A small helical protein offers a partner little in the way of a pocket. The site on this viral holin is a long surface where aliphatic and aromatic side chains lie among amides and hydroxyls, with arginines toward one end. A binder must cover the nonpolar parts while compensating the polar groups it takes out of water.

The target sequence is: MGKQTKARSVKEAGVNILIGYTINYSANVTLLPILWDKDHPFLSAHAIGVAFTLISFVRQYIIRRWFNKGD

The starting design, a helical minibinder of 92 residues, is: HKELRKAKIKKKVLAGVNAGIDDIVAEVKKREPGIDADALKKLTKKVAKKYIDGVVDVTYDKMMAKGASDEQFANLLIMVQIQNFADDLLFP

Computed backbone of the complex, before any changes:
């Protein structure tokens, strides 16, 4: 009931960015050096991309779980 | 001249990420016509600036020690940040 009909507000988008900022910043500062292998730059780039994709799935899973429980 | 190299990386990454944000916000506007796209774009770019500056400052030495070139580091950051903002805005 608190959302505008059929449109997400900039405030809601901003909250999503701030939540993602904390998670993704932590992942950037830890995972990039861990996953980078200078001898396999193509593989490293893909591994980094996969790692961030998995983080996104985990975040979506947690949000869906909270949505179901919070109701 | 490490600080000059970091500043060049920040500039390159911000330019690439800002272009990606433009595309992401355009797609958000298509999906959600009632959203204030100009406000969303400004907010996202402001966050991106601080995010990029912080990540470069914290991780540059580690990435160089792991043998990344300046260009490889910048390209990785552009890819990751665009992916992350797309996830935040298109697939919340």
């Amino acid at each position: 009931m608190g959302k505008q009909t059929k449109a997400r507000s900039v405030k809601e988008a901003g909250v999503n960015i701030l939540i993602g900022y904390t998670i993704n910043y932590s992942a950037n500062v830890t995972l990039l050096p861990i996953l980078w292998d200078k001898d396999h730059p193509f593989l490293s780039a893909h591994a980094i991309g996969v790692a961030f994709t998995l983080i996104s799935f985990v975040r979506q899973y947690i949000i869906r779980r909270w949505f179901n429980k919070g109701d | 001249h490490k600080e000059l190299r970091k500043a060049k990386i920040k500039k390159k990454v911000l330019a690439g990420v800002n272009a990606g944000i433009d595309d992401i916000v355009a797609e958000v506007k298509k999906r959600e016509p009632g959203i204030d796209a100009d406000a969303l774009k400004k907010l996202t770019k402001k966050v991106a600036k601080k995010y990029i500056d912080g990540v470069v400052d914290v991780t540059y030495d580690k990435m160089m020690a792991k043998g990344a070139s300046d260009e490889q580091f910048a390209n990785l950051l552009i890819m990751v940040q665009i992916q992350n903002f797309a996830d935040d805005l298109l697939f919340p």

All structures and outcomes described here are predictions from computation, and none has been checked by experiment.

At the start, the binder's second helix runs along the target from V10 past I17 and Y25 to P33 and W36. Its third helix returns along target I48, F52, T53 and S56, and the loop after its first helix meets target R8. Each step mutates the baseline, meaning the best design so far, and only an improvement is carried forward. Residues belong to the binder unless identified as the target's.

The first step combines K66W, L77N and L89M, and the resulting complex is predicted to be less tight than the baseline. Beforehand, K66 rests on target P33, L77 grazes target N28 and L32, and L89 lies against target I17 while its backbone hydrogen-bonds to target R8. The variant cannot be placed reliably on the target, so its contacts offer no explanation.

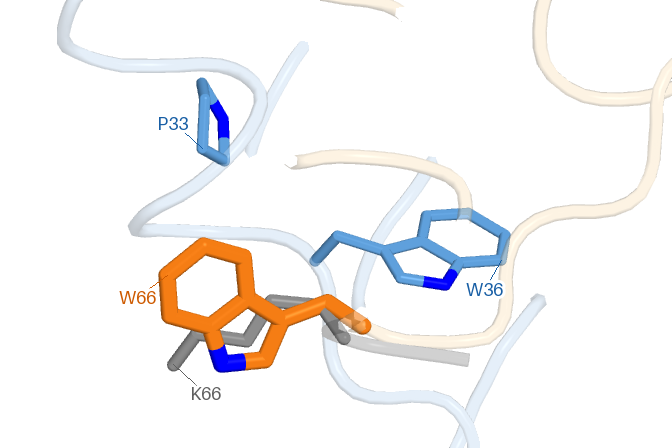
K66W beside target P33 and W36, with the old side chain in gray, the new one in orange and target residues in blue. Only one of the repeated predictions is pictured each time, with dashes for its possible hydrogen bonds; a bond that most other predictions lack is treated as absent in the text.

With L40D, the binder is expected to bind less tightly. L40, in the second helix, only brushes target V10 and A13, and the aspartate finds no stable partner. The E32 salt bridge to target R8 disappears, as does the packing of A39 and T44 against target V10 and I17. A carboxylate beside this nonpolar patch may be costly enough to unsettle its neighbors.

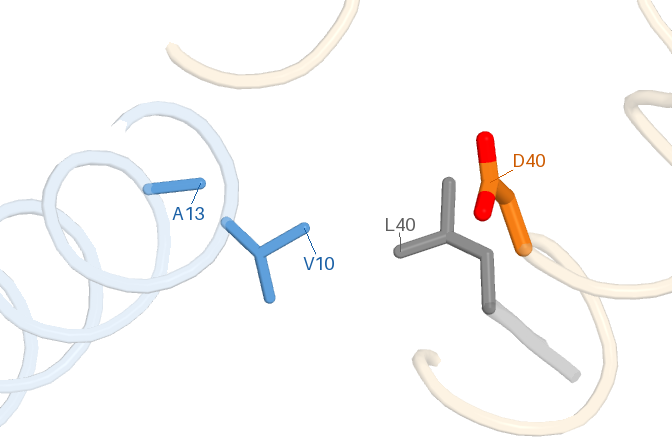
L40D with target V10 and A13.

As for I35Q, the modelled binder ends up binding about as well as before. This loop residue exchanges packing against target R8 for a hydrogen bond to that residue's backbone. Among other shifts, L40 gains target V10 while T44 loses target I17, and the changes appear to cancel.

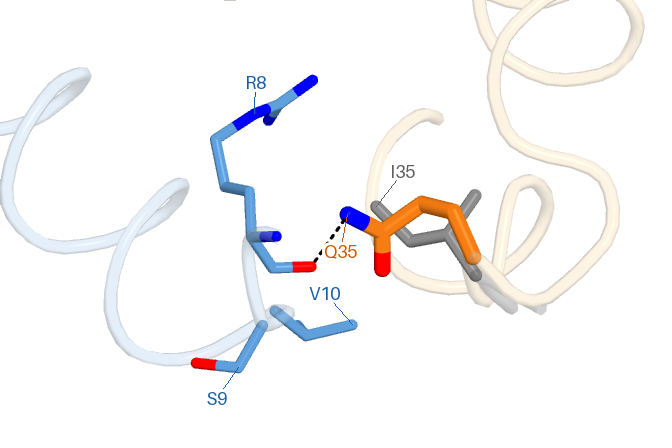
I35Q with target R8, S9 and V10.

It seems that G34I, placed in the baseline, is inconsequential for predicted binding. The loop glycine skims target A7, and isoleucine does no more with target T5 and K6. Added nonpolar surface probably earns little where so little of it is buried.

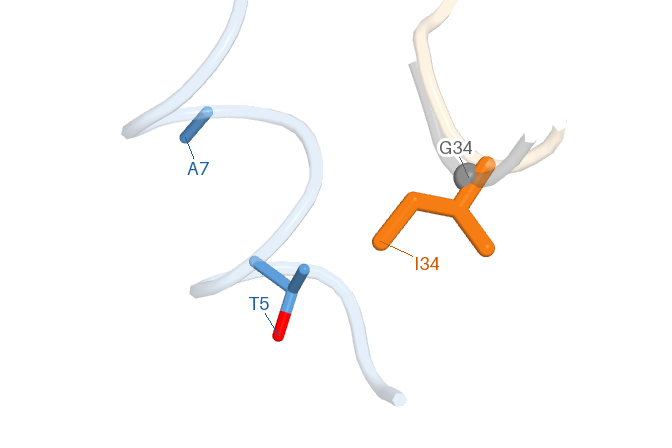
G34I with target T5 and A7.

Provided G34A and Q83M are present, the binder's computed hold stays about the same. A34 makes no lasting contact. In the third helix, Q83 hydrogen-bonds to target T53 and the backbone of target G49, whereas methionine leans on target F52. D87 meanwhile gains a salt bridge to target R59 and a hydrogen bond to target Q60, which may help offset the loss.

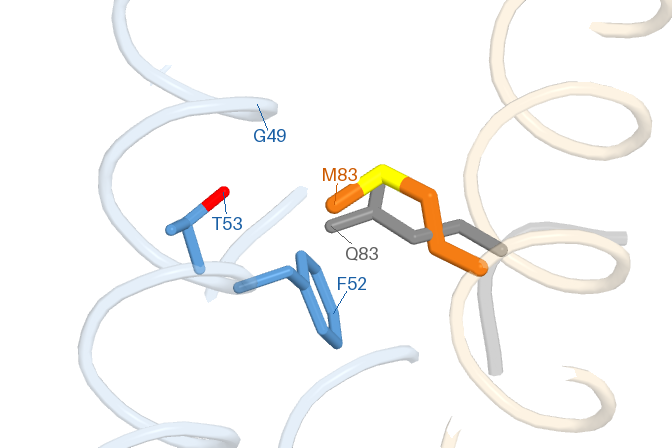
Q83M with target G49, F52 and T53.

The complex between the target and the variant carrying V55T, K66Y and L89W is predicted to be weaker than the baseline. T55 still meets target Y25 and N28, and Y66 keeps target P33 while its backbone bonds to target W36. W89, however, leaves target R8 and I17 for A13, and the E32 salt bridge is lost. The indole may crowd that end of the site, although this step does not isolate it.

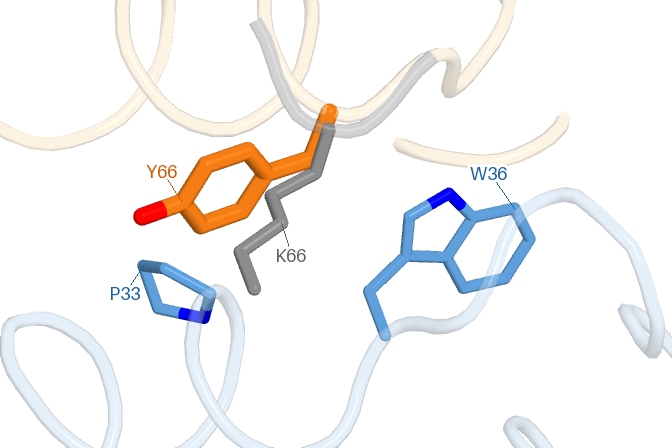
K66Y with target P33 and W36.

With I35M, V58I and L76M, binding is expected to be less tight. M35 spreads across target R8, S9 and V10, and I58 reaches target Y25 as well as V29. M76 retains target W36 and I48 but releases A45, and Q83 loses its bond to target G49. Wider contact in one region apparently need not repay a disturbed fit in another.

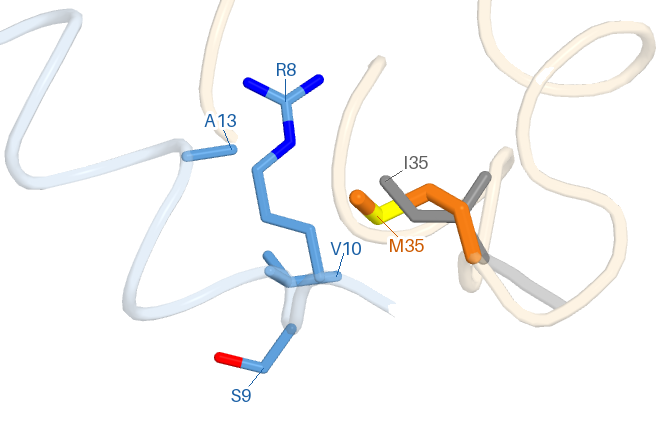
I35M with target R8, S9, V10 and A13.

As for I21L, E32D and D87Q, the binder ends up with better predicted binding, and all three enter the baseline. Position 21, in the first helix, has no stable target contact before or after. The shorter D32 trades the interactions with target R8 for a hydrogen bond to target S9. Q87 stays against target S56 but moves its hydrogen bond to target T53, and L76 gains target L32. A longer, neutral amide may suit these target hydroxyls, but the credit cannot be divided among the mutations.

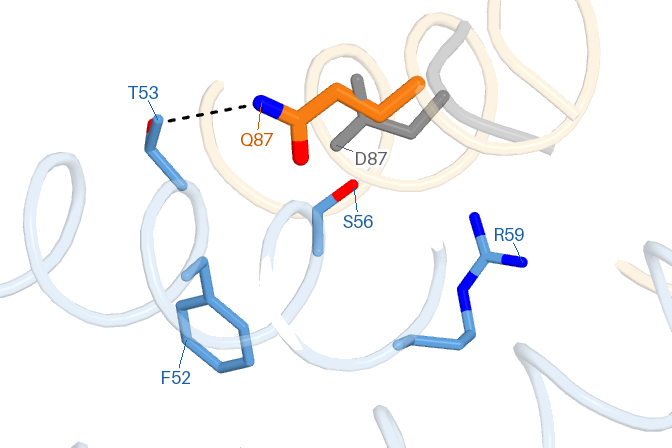
D87Q with target F52, T53, S56 and R59.

It seems that I35V, Q81N and Q83N, placed in this baseline, are unfavorable to modelled binding. Each removes one carbon. V35 no longer reaches target S9 and V10, N81 loses the hydrogen bond to target N28, and N83 loses those to target G49 and T53. Since the chemical character is conserved, inadequate reach is the likely cause.

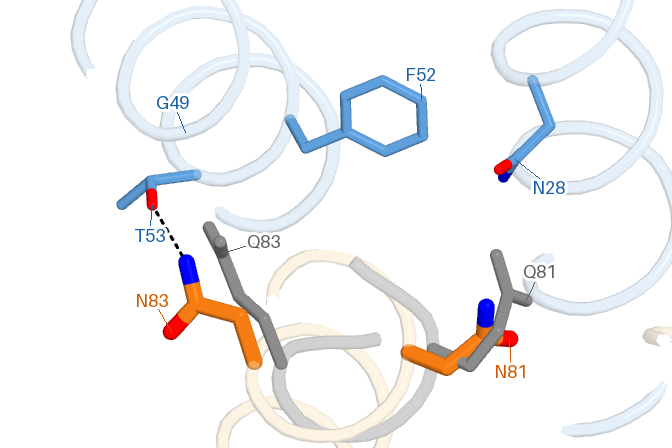
Q83N and Q81N with target N28, G49, F52 and T53.

Once A39L, G54F and T59Y are present, the binder's hold is predicted to loosen. These enlarged second-helix residues keep their respective partners, target V10, Y25 and V29, although position 54 swaps a backbone hydrogen bond for packing. Some contacts form elsewhere, but I35 loses target S9 and V47 loses target I17, suggesting that the bulk shifts how the helix sits.

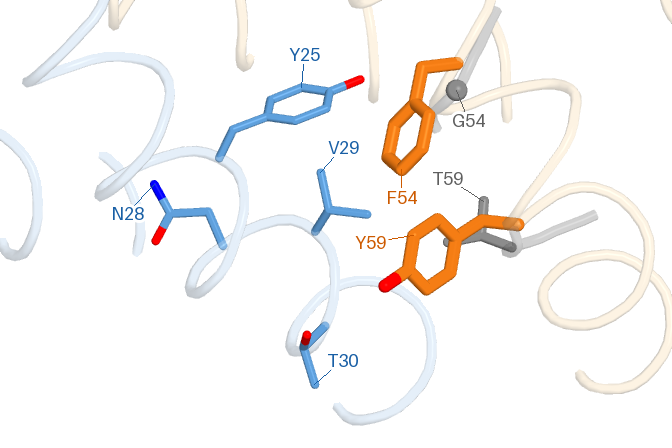
T59Y and G54F with target Y25, N28, V29 and T30.

The complex between the target and the N84Q variant is computed to be less tight than the baseline. In the third helix, N84 fits against target N24 and F52, and glutamine keeps only the former. Q87 also loses its bond to target T53, and L76 parts from target L32. The extra methylene may be more than this space comfortably accepts.

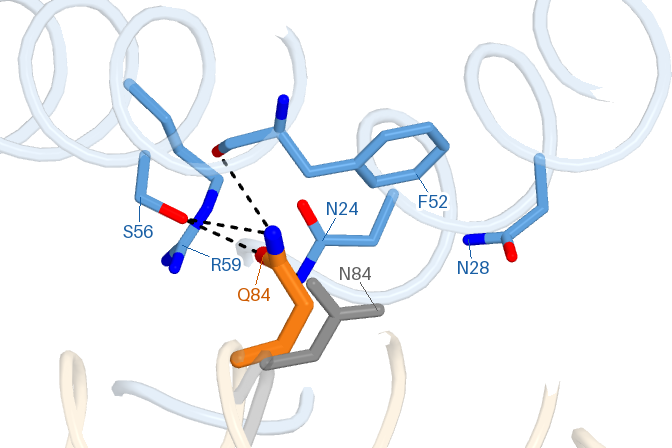
N84Q with target N24, N28, F52, S56 and R59.

With Y51K, the binder is expected to bind far more tightly, and the mutation joins the baseline. The tyrosine, midway along the second helix, contacts target Y21, N24, Y25 and N28, with hydrogen bonds to all but Y21. Lysine gives up those bonds and simply lies against target Y21, N24 and Y25, while the F91 backbone gains a bond to target R59. These contacts do not explain so large a gain. Possibly a slim, flexible chain fits beside the target's tyrosines more easily than another rigid ring.

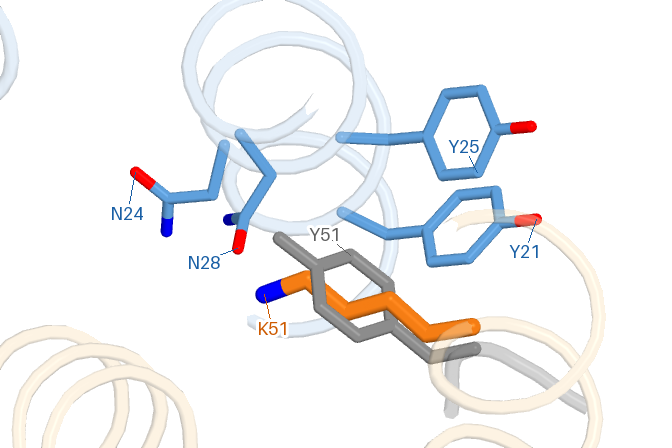
Y51K with target Y21, N24, Y25 and N28.

As for N84Q, now made alongside K51, the binder again ends up binding worse in the prediction. This time both amides touch target N24 and F52 and hydrogen-bond to target N28. The backbones of Q87 and F91, however, lose their bonds to target R59. In both backgrounds, the longer side chain seems to disturb contacts toward the binder's C terminus.

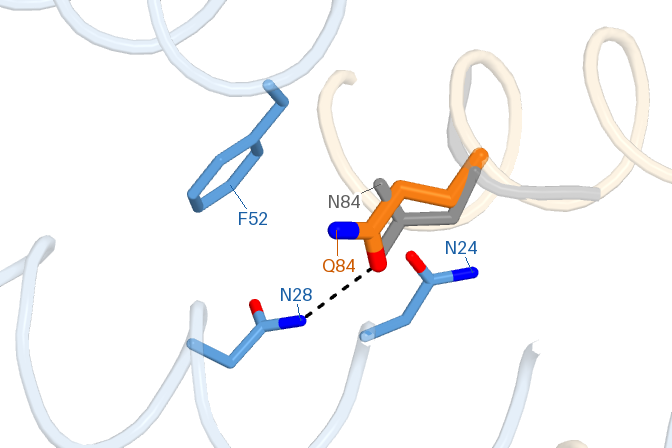
N84Q with target N24, N28 and F52.

It seems that D36N makes little difference to computed binding. The loop aspartate just brushes target K6 and V10, and asparagine brushes only the latter. The negative charge probably contributes little at this edge of the site.

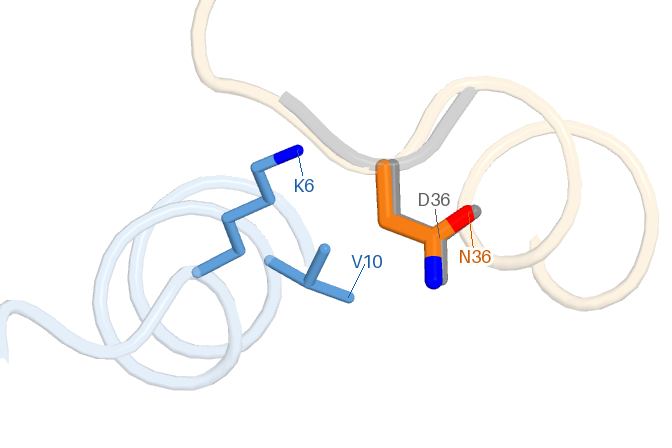
D36N with target K6 and V10.

Provided K51Q is present, the predicted hold remains about the same, so the baseline keeps lysine. Glutamine still lies against target Y21 and Y25, though contact with target N24 and backbone-mediated bonds to target Y25 and R59 lapse. Because a neutral residue serves about equally well, the gain from Y51K probably owes more to replacing the ring than to adding a charge.

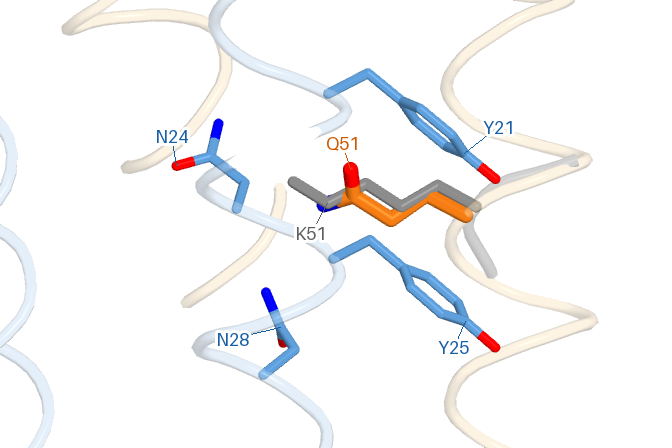
K51Q with target Y21, N24, Y25 and N28.

The complex of the target with the variant carrying R31K and T44A is predicted to be tighter, and this becomes the baseline. Position 31 has no stable target contact in either form, and position 44 only grazes target I17. Around them, L40 and L89 settle on target A13 and L43 on target I17. Alanine is small and favors helices, so it may let these leucines approach, but its effect is not separated from that of R31K.

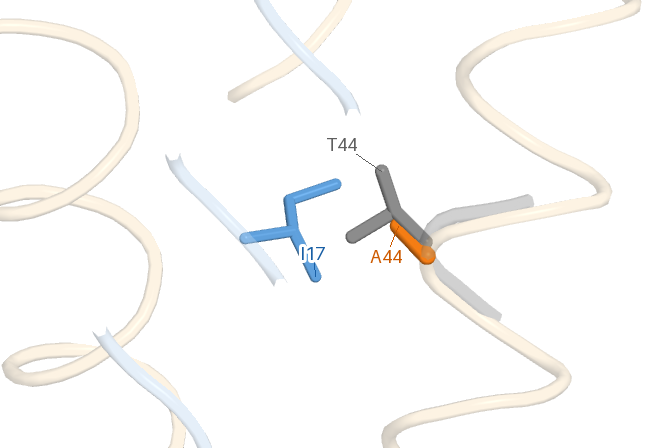
T44A with target I17.

With V47W, V55W and K66W, the binder is expected to bind far less tightly. In the baseline, V47 fits against target I17 and Y21, V55 meets target Y25 and N28, and K66 bonds to the backbone of target P33 and W36. No dependable arrangement emerges for the variant. Crowding by indoles in place of valines is plausible, but there are no contacts to confirm it.

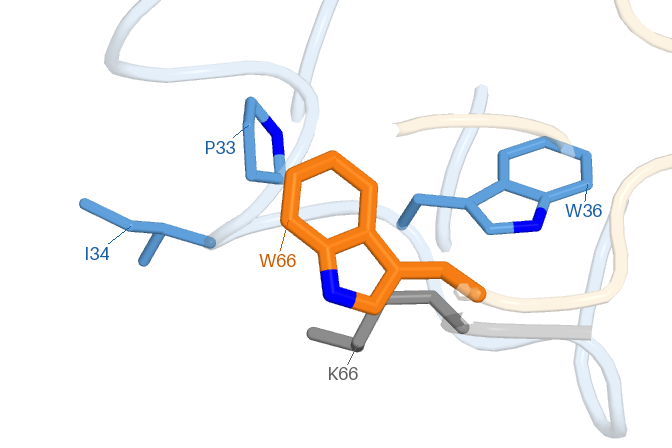
K66W with target P33, I34 and W36.

As for I35V, L40I and V47L, the modelled binder ends up binding worse. V35 loses target S9 and V10, I40 loses target A13, and L47 keeps target Y21 but not I17. All remain aliphatic, so this patch appears to distinguish length and branching as well as polarity.

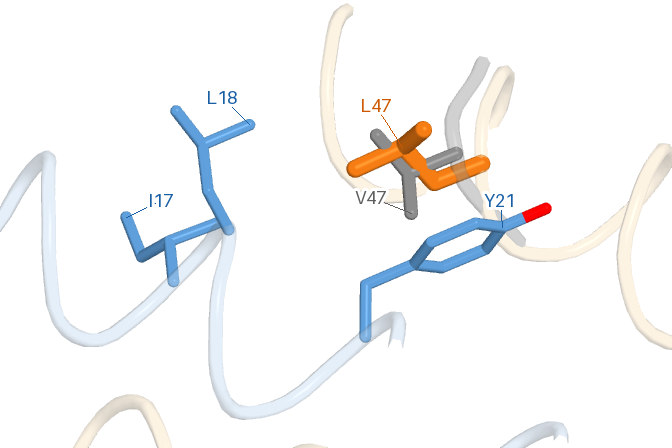
V47L with target I17, L18 and Y21.

It seems that V47F and M79F together are inconsequential for predicted binding, and neither is kept. F47 retains target I17 and Y21 and adds L18, position 79 moves from target A45 to G49, and K51 loses target N24. Size alone is therefore unlikely to be the limit at position 47, where keeping contact with target I17 may matter more.

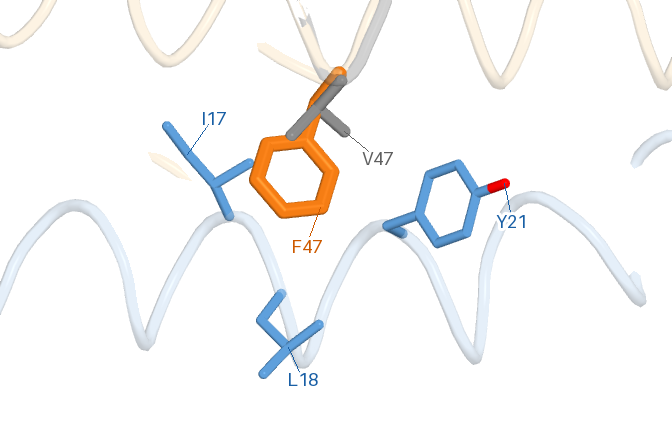
V47F with target I17, L18 and Y21.

The best design carries I21L, R31K, E32D, T44A, Y51K and D87Q. Its interface is modelled with confidence, and it is predicted to bind far better than the start.

Its sequence is: HKELRKAKIKKKVLAGVNAGLDDIVAEVKKKDPGIDADALKKLAKKVAKKKIDGVVDVTYDKMMAKGASDEQFANLLIMVQIQNFAQDLLFP

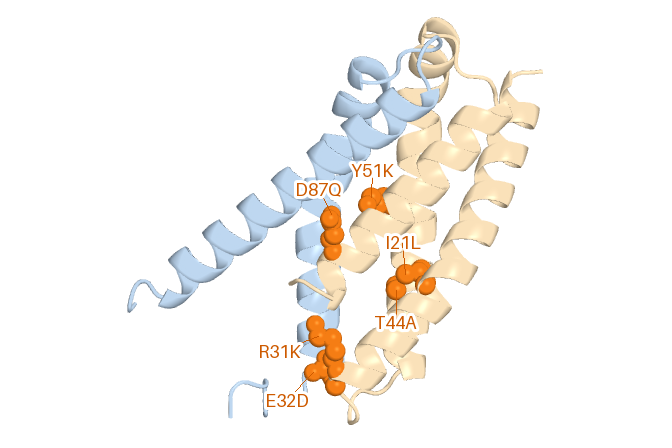
The whole final complex, with the target in pale blue, the binder in pale orange and side chains that differ from the start as orange spheres.

The predictions favor a closely fitted, largely nonpolar track along this target. I35, A39, L40, L43, V47 and L89 cover target V10, A13 and I17, with a small residue at position 44 beside them. V55, V58 and T59 continue over target Y25 and V29, and M63 and L76 meet target L32 and W36. The clearest single preference is at position 51, for a flexible chain such as lysine or glutamine against target Y21 and Y25 in place of tyrosine.

For the polar groups, the predictions favor amides of matched length: Q81 and the shorter N84 at target N28, and Q83 and Q87 at target T53. Acidic D32 and D88 pair with target R8 and R59 in the final model, while loop positions 34 and 36 tolerate the changes tried. The mutations disfavored on their own are aspartate at 40 and glutamine at 84. Combined mutations add less certain cautions against shortening 35, 81 and 83, reshaping the aliphatic residues near target A13 and I17, and loading the interface with several large aromatic rings at once.